# Designing a minibinder for a Vibrio tip adhesin

The target is the sigma-fimbriae tip adhesin from Vibrio, or possibly one domain of it. Its binding site consists mostly of strands and their adjoining loops. The 69-residue binder lays one strand between two target strands, with two helices alongside.

Target sequence: MKKTLLTTVLVLTSSSIFAFDYNGSNESKWDIGGSIAERCVVSTYDGGDRSTTLDLADASAQTTASVSLWCNTHSAKAKATYSSANSGDMVNEYGDKIKYLIDVDQAKNLSLATAQEVDQLTGQGTQVGHQTKSVKVTPQVTGNEFAGTYRDTITVQVAVN

Starting binder: QSSSSSGSGKGGYTSTITLRLTQGDADEDEEELKEIEEELRQAKDPAERAALEAMRKRVKRLLARRAAQ

Here is the predicted structure of the unmutated complex.
Amino acid sequence: MKKTLLTTVLVLTSSSIFAFDYNGSNESKWDIGGSIAERCVVSTYDGGDRSTTLDLADASAQTTASVSLWCNTHSAKAKATYSSANSGDMVNEYGDKIKYLIDVDQAKNLSLATAQEVDQLTGQGTQVGHQTKSVKVTPQVTGNEFAGTYRDTITVQVAVN
Amino acid sequence: QSSSSSGSGKGGYTSTITLRLTQGDADEDEEELKEIEEELRQAKDPAERAALEAMRKRVKRLLARRAAQ
Repeated sequence: MKKTLLTTVLVLTSSSIFAFDYNGSNESKWDIGGSIAERCVVSTYDGGDRSTTLDLADASAQTTASVSLWCNTHSAKAKATYSSANSGDMVNEYGDKIKYLIDVDQAKNLSLATAQEVDQLTGQGTQVGHQTKSVKVTPQVTGNEFAGTYRDTITVQVAVN
Repeated sequence: QSSSSSGSGKGGYTSTITLRLTQGDADEDEEELKEIEEELRQAKDPAERAALEAMRKRVKRLLARRAAQ
């Protein structure tokens, strides 16, 4: 922006003298600013959704996908919600169910009969790397399960804590 | 994720992924094995690699079990 100098000739009255007071500034200022919204990201191997095959003859904890967590916040924490499409069951084409439990970070044997919130450490926007967390699944199997193809879907949603 | 603006005056975002748990057939297991091996060629984080190695071992066991039947 250009400043316009005012050049004005004053007419003096007979009883007083006006003097211009040139009170200019030697600087010009612009305010700049903006904001960055808080956000968190969850992914698997930088790719998003992941499928994992389980061994349903094995009742031990089985490693599935690793999830990577990052937030642009100073707290380096996120609220992660784990939920199951089938309420903590793998379901086959006949409607038979196999219950399972999950381990996430230090939280062990979580049931997804209802959604589970877990406070998890994350990477931060100014720090190198994401925090990678293994998800383990323990099928509650005895060896007496009906035949079929069992499936479930876990949704992981993260939000700023 | 459509209603994330309520109560957060700051316009916060959520992020979501899905993890599919399957008991696949041999074709699905072979495809998963290929995906795991590609991911292992690229993965550098030791924790990620350890998880991929555990998954690879399981899928190979399942494929071997089917071939023995």

All structures and effects described here come from computer prediction, not measurement. Each mutant is built on the best design so far and compared with it. Substitutions are in the binder, and target residues are identified as such.

## The helices and the strand's core

What does E32Y/L52W/R58Q do to the starting design? E32 in the first helix hydrogen-bonds to target T53. In the second helix, L52 has no steady contact, while R58 bonds to the backbone of target T53 and T63 and lies against its D55.

Result: The predicted effect is strongly negative, and the complex can no longer be modelled with confidence. Losing the polar network around target T53 may contribute, though the three substitutions cannot be separated.

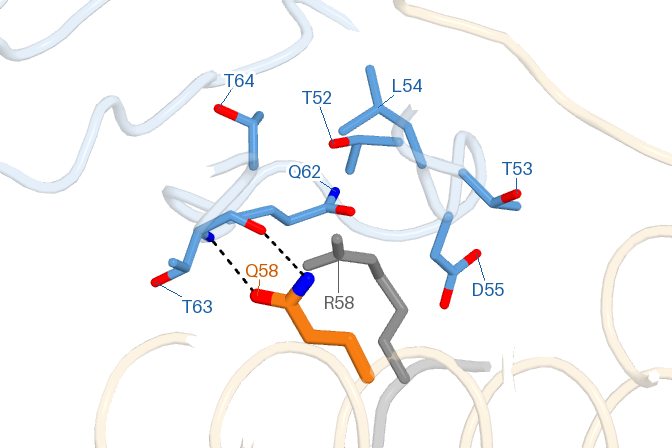
R58Q near target T53, D55 and T63, with the old side chain gray, the new one orange and target residues blue. In every panel, a dashed line is a polar contact in that particular model; a bond that most other predictions lack is treated as absent in the text.

How does L21Y/E48M/A51H/R61Y fare? L21 sits among target L54, Y100, V137 and I154. E48 rests on target Y45, A51 only grazes the surface, and R61 forms salt bridges with target D55 and D58.

Result: This mutant is heavily disfavored by the calculation, with no reliable placement. Tyrosine may be too large and polar for the hydrophobic pocket around L21, although the helix substitutions could also be responsible.

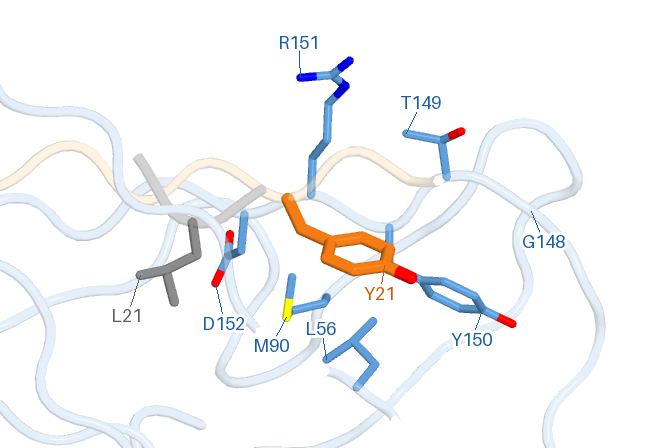
L21Y laid onto the earlier design's pose, near target L56, M90 and Y150.

What about T14L/T18H/E39I? T14 brushes target V158, T18 hydrogen-bonds to target D49, and E39 pairs with target R50.

Result: The set is predicted to be tolerated, with no real gain, so the starting design stays. H18 keeps the bonds to target D49 and adds contact with its T155. I39 gives up the salt bridge, which therefore seems dispensable here.

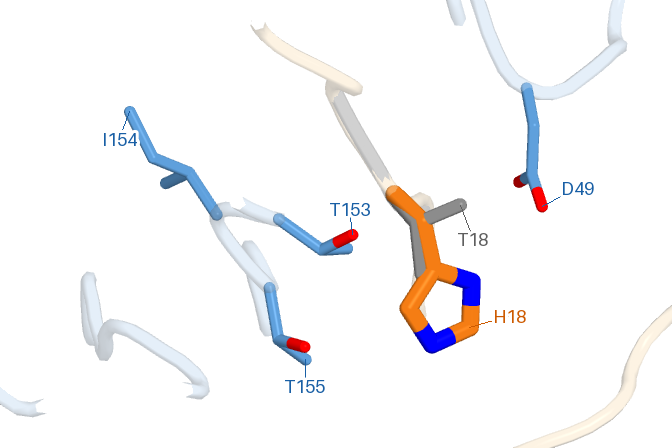
T18H beside target D49, T153 and T155.

Which way does I17V/L19I/Q23N/E39D move the prediction? I17 and L19 both touch target V67 and V156. Q23 meets target L56 and the backbone of its Y150, while E39 contacts target Y45 and R50.

Result: Predicted affinity rises, and this becomes the best design so far, with all four substitutions carried forward. V17 now touches target T44, and I19 settles against target A65 and V135. N23 adds hydrogen bonds to the backbone of target G148 and Y150, and D39 keeps the salt bridge. Branched side chains suit strands, and the shorter amide may secure this strand's end, but no single substitution can be credited.

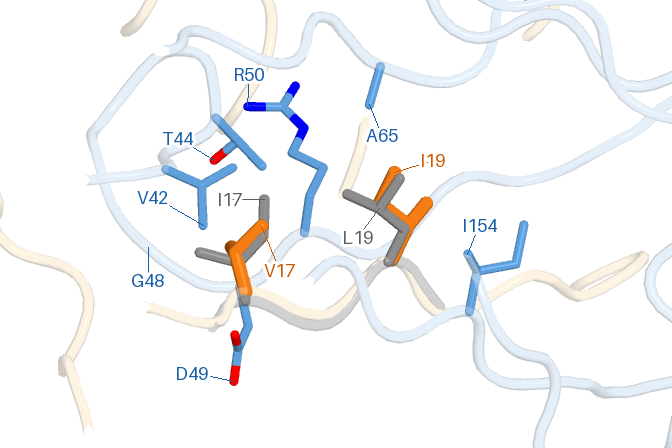
I17V and L19I among target V42, T44, A65 and I154.

## Along the strand and the second helix

What follows from S3L/R20T/D39E/L62S? S3 has no steady contact. R20 and D39 form salt bridges with target D49 and R50, respectively, and L62 lies against target T53 and D55.

Result: The mutant comes out behind in the prediction. T20 loses its salt bridge but keeps its backbone pairing, E39 still reaches target R50, and S62 loses contact. The missing packing at 62 is one plausible cause.

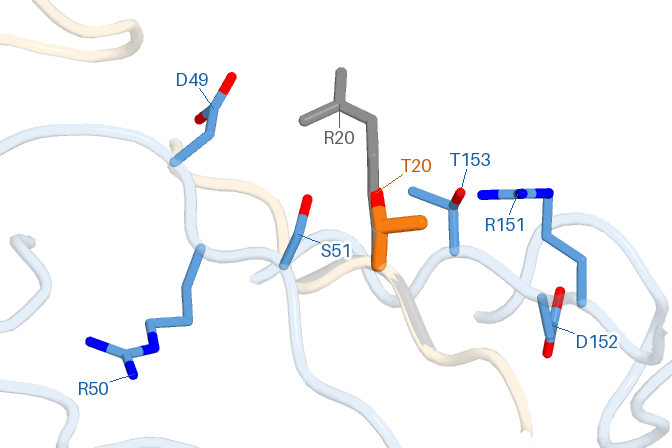
R20T near target D49, R50 and S51.

How does the interface respond to I19L/D45Y/A51F? I19 contacts target A65 and V135, D45 grazes target T132, and A51 lightly touches target T63 and S66.

Result: Predicted affinity falls sharply. The binder shifts, bringing F51 against target L69 and W70 and its new tyrosine against target I36 and R39. T18 loses its hydrogen bonds to target D49 and R50. The starting design already had L19, so the two aromatic rings are likelier causes of the shift.

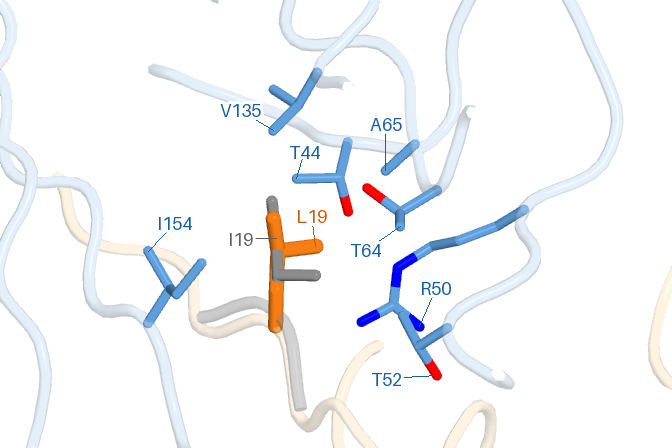
I19L near target T44, A65 and V135.

What happens with V17I/I19V/R58N? V17 touches target V42, T44 and V156, and I19 touches target A65 and V135. R58 still bonds to the backbone of target T53 and T63.

Result: The predicted effect is negative. I17 adds contact with target S43, but V19 no longer reaches target V135, and N58 keeps only a hydrogen bond to target Q62. Shorter side chains at 19 and 58 may leave both sites underfilled.

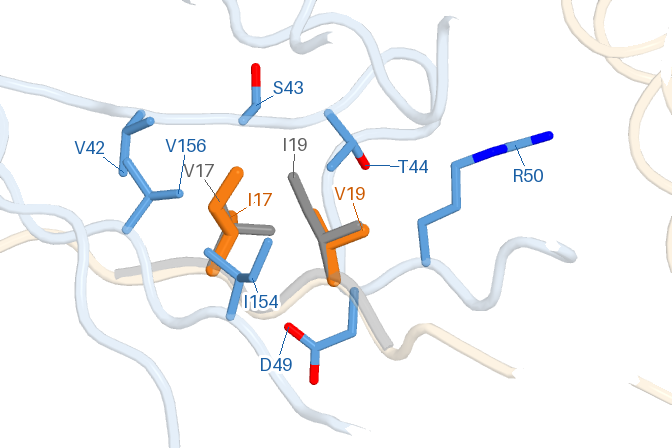
V17I and I19V near target V42, S43, I154 and V156.

Where does T22Y/E48K/A54P/R58L land? T22 pairs with the backbone of target T52 and L54 and bonds to target Y150. E48 touches target T132, A54 grazes target T63, and R58 holds its backbone contacts.

Result: It lands far behind in the prediction. Y22 spreads across target S51 to T53 and R151, and K48 pairs with target D46, but L58 makes only glancing contact. Leucine cannot replace arginine's hydrogen bonds, and proline tends to disrupt helices, so either could outweigh the added contacts.

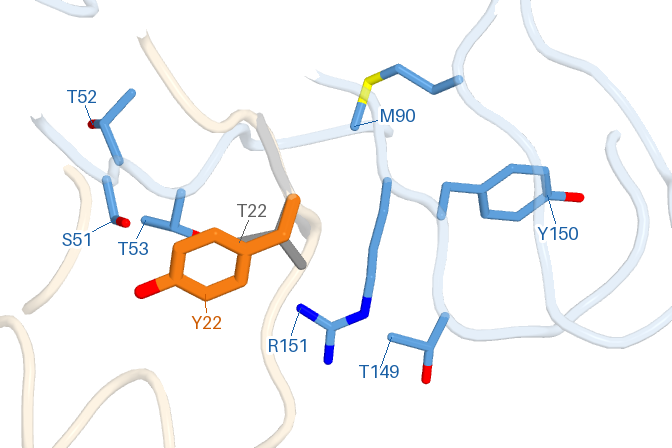
T22Y near target S51, T52, T53 and R151.

What is the effect of T16V/L52F/R58E/R61H? T16 rests on target Q157 and L52 on target Y45, while R58 and R61 both meet target D55.

Result: The combination is predicted to be severely damaging. V16 and F52 retain their partners, but E58 puts a negative charge near target D58, and H61 loses the salt bridge. This acidic patch probably prefers positive partners, consistent with the setbacks in the other mutants lacking R58.

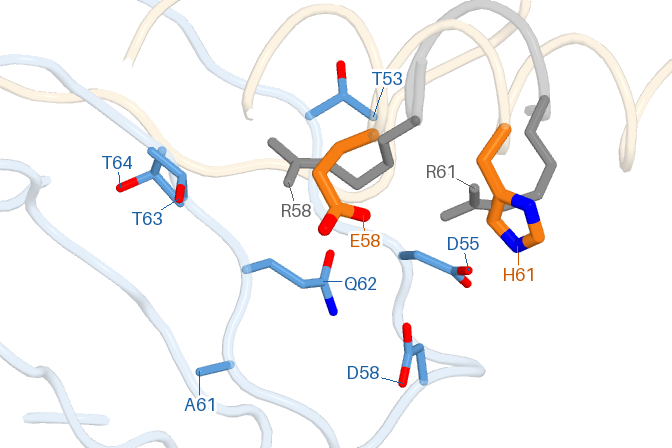
R58E and R61H near target D55, D58 and Q62.

How about R20V/A51R/L52A/L62H? R20 pairs with target D49, and A51 sits close to target S66. L52 contacts target Y45, and L62 contacts target T53 and D55.

Result: The calculation strongly disfavors this mutant. R51 gains a hydrogen bond to target S66, but V20 loses the salt bridge, A52 barely reaches target Y45, and H62 leaves target D55. The unchanged R58 also loses packing on target L54 and D55, suggesting that the helix sits less well.

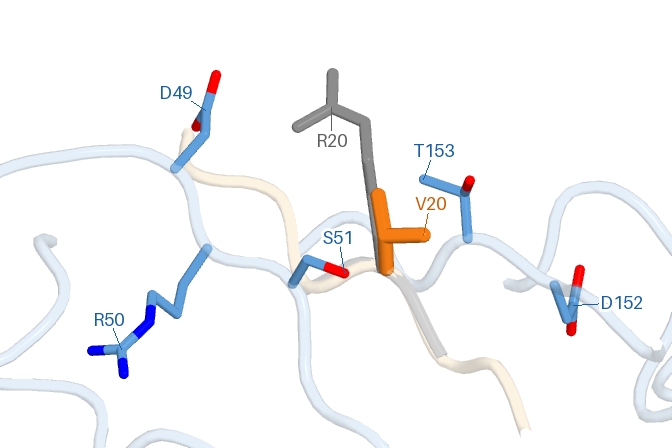
R20V near target D49, R50 and S51.

## The strand's edges and nearby surfaces

What comes of S15H/T22I/D39W/E48T? S15 touches target V41, and T22 bonds to the backbone of target Y150. D39 pairs with target R50, and E48 meets target T132.

Result: Predicted affinity falls. H15 adds packing on target V42, and I22 touches target T149 and R151 but loses the bond to its Y150. W39 has no salt bridge, and T48 moves to target Y45. These exchanges do not identify a single cause.

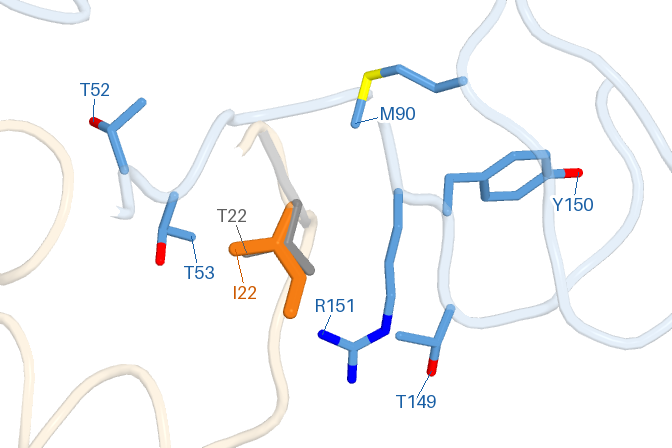
T22I near target T149, Y150 and R151.

Does T14V/S15D/L62M change the picture? T14 grazes target Q157, S15 bonds to the backbone of target V42 and V158, and L62 rests on target T53 and D55.

Result: The prediction is essentially unchanged, and nothing is carried forward. V14 lies against target Q157, D15 preserves the hydrogen bonds, and M62 keeps leucine's contacts while adding target L54. Methionine appears to supply hydrophobic packing that serine and histidine did not.

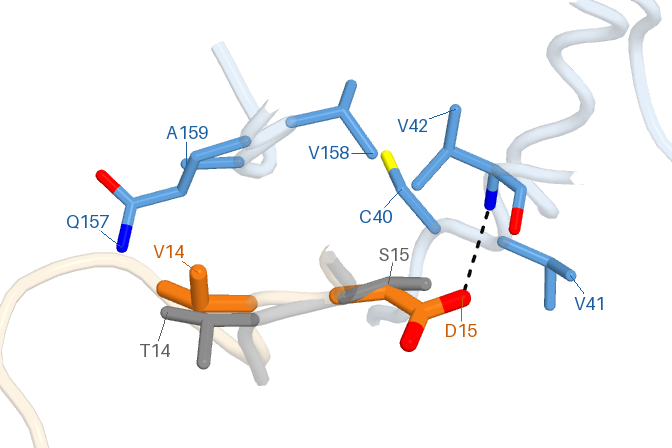
S15D and T14V near target V41, V42, Q157 and V158.

What does S3Y/S6M/R20E do? S3 and S6 have no steady target contact, while R20 forms its salt bridge with target D49.

Result: Even with the charge reversal, the mutant is predicted to be tolerated, though it is no better. Y3 and M6 make no lasting contact, and E20 keeps the backbone pairing with target R50 and T52. The salt bridge thus seems optional, and its loss alone is unlikely to explain the earlier setbacks involving R20.

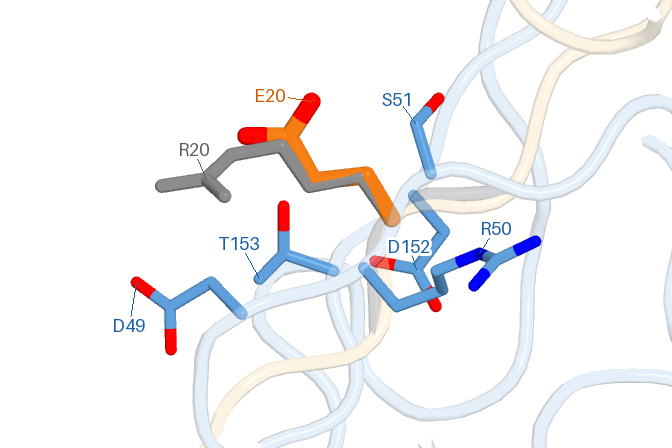
R20E near target D49, R50 and S51.

How does G9E/T18K/T22S compare? G9 has no steady contact, T18 bonds to target D49 through both side chain and backbone, and T22 bonds to target Y150.

Result: It comes out level in the prediction. K18 loses the side-chain bond, and S22 trades the bond to target Y150 for contact with target R151. Both retain their backbone pairing, which probably matters more.

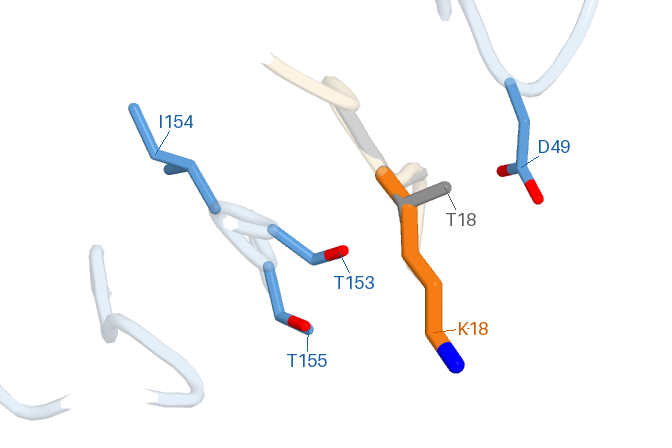
T18K beside target D49 and T153.

And S4T/K10N/T22S? Neither S4 nor K10 steadily touches the target, and T22 again starts out bonded to target Y150.

Result: Predicted affinity holds steady, so the best design so far stays. T4 and N10 remain free, and S22 again meets target R151. Serine looks like a neutral replacement here.

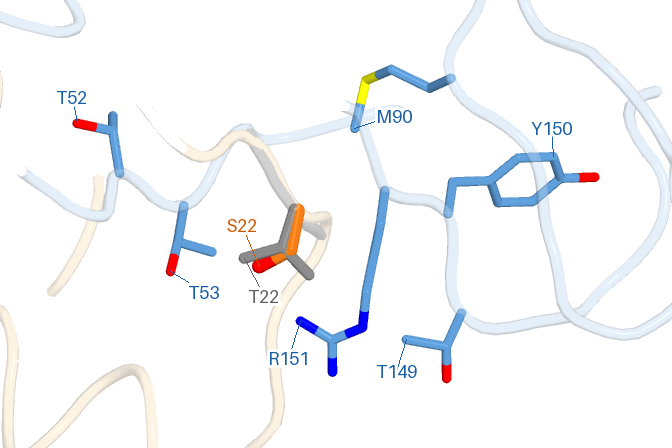
T22S near target T52, Y150 and R151.

What about T22S/A47V/E48D? T22 has its bond to target Y150. At the start of the second helix, A47 has no steady contact and E48 touches target T132.

Result: This mutant is favored by the calculation, and all three substitutions are kept. V47 lies against target T132 and K133, while D48 touches target Y45 and hydrogen-bonds to target S66. S22 again meets target R151. Because both other T22S mutants were neutral, the gain probably comes from better seating of the helix by V47, D48 or both.

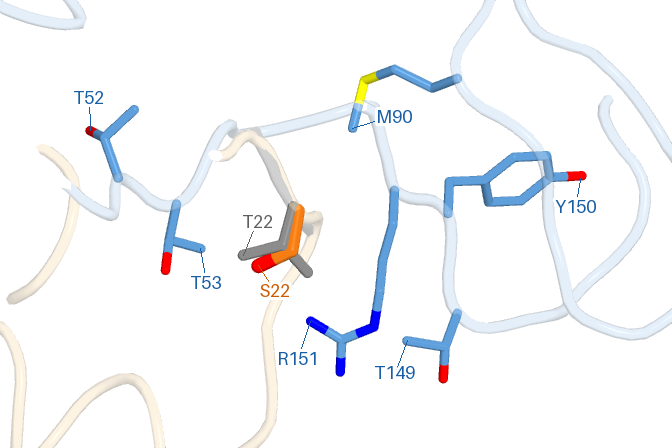
T22S with target T52, T53, Y150 and R151.

## The whole interface

The best design overall carries I17V/L19I/T22S/Q23N/E39D/A47V/E48D. It comes out far ahead of the starting design in the prediction, with a confidently modelled interface.

Final binder: QSSSSSGSGKGGYTSTVTIRLSNGDADEDEEELKEIEEDLRQAKDPVDRAALEAMRKRVKRLLARRAAQ

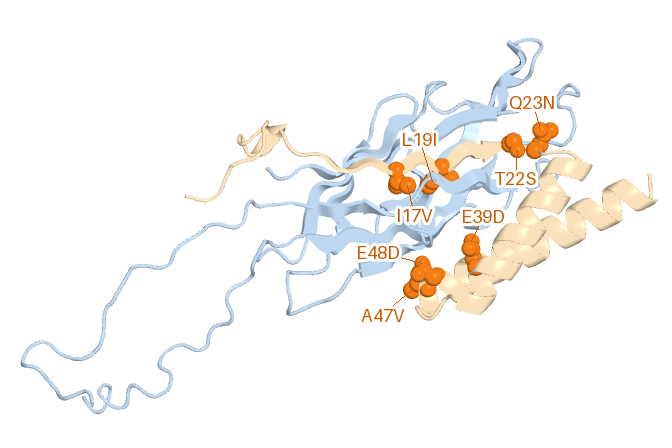
The final complex, with the target pale blue, the binder pale orange and side chains that differ from the start as orange spheres.

The predictions favor a binder strand that pairs along both edges, with target R50 to L54 on one side and target D152 to V158 on the other. Its inward-facing positions suit aliphatic side chains: V17, I19 and L21. A small polar residue fits at 22, and N23 ties the strand's end to target G148 and Y150. Positions 14, 18 and 20 and the binder's N-terminal tail appear permissive.

On the helices, the favored arrangement keeps E32 against target T53 and places R58, R61 and R65 by the acidic patch of target D55 and D58. Leucine or methionine suits 62, while V47 and D48 add packing and a hydrogen bond at the helix's other end.

Mutants that replace R58 or L52, enlarge A51, put tyrosine at 21 or place a bulkier residue at 22 all fare worse in the predictions. Those changes always came with others, so they are risks to avoid rather than individually established causes.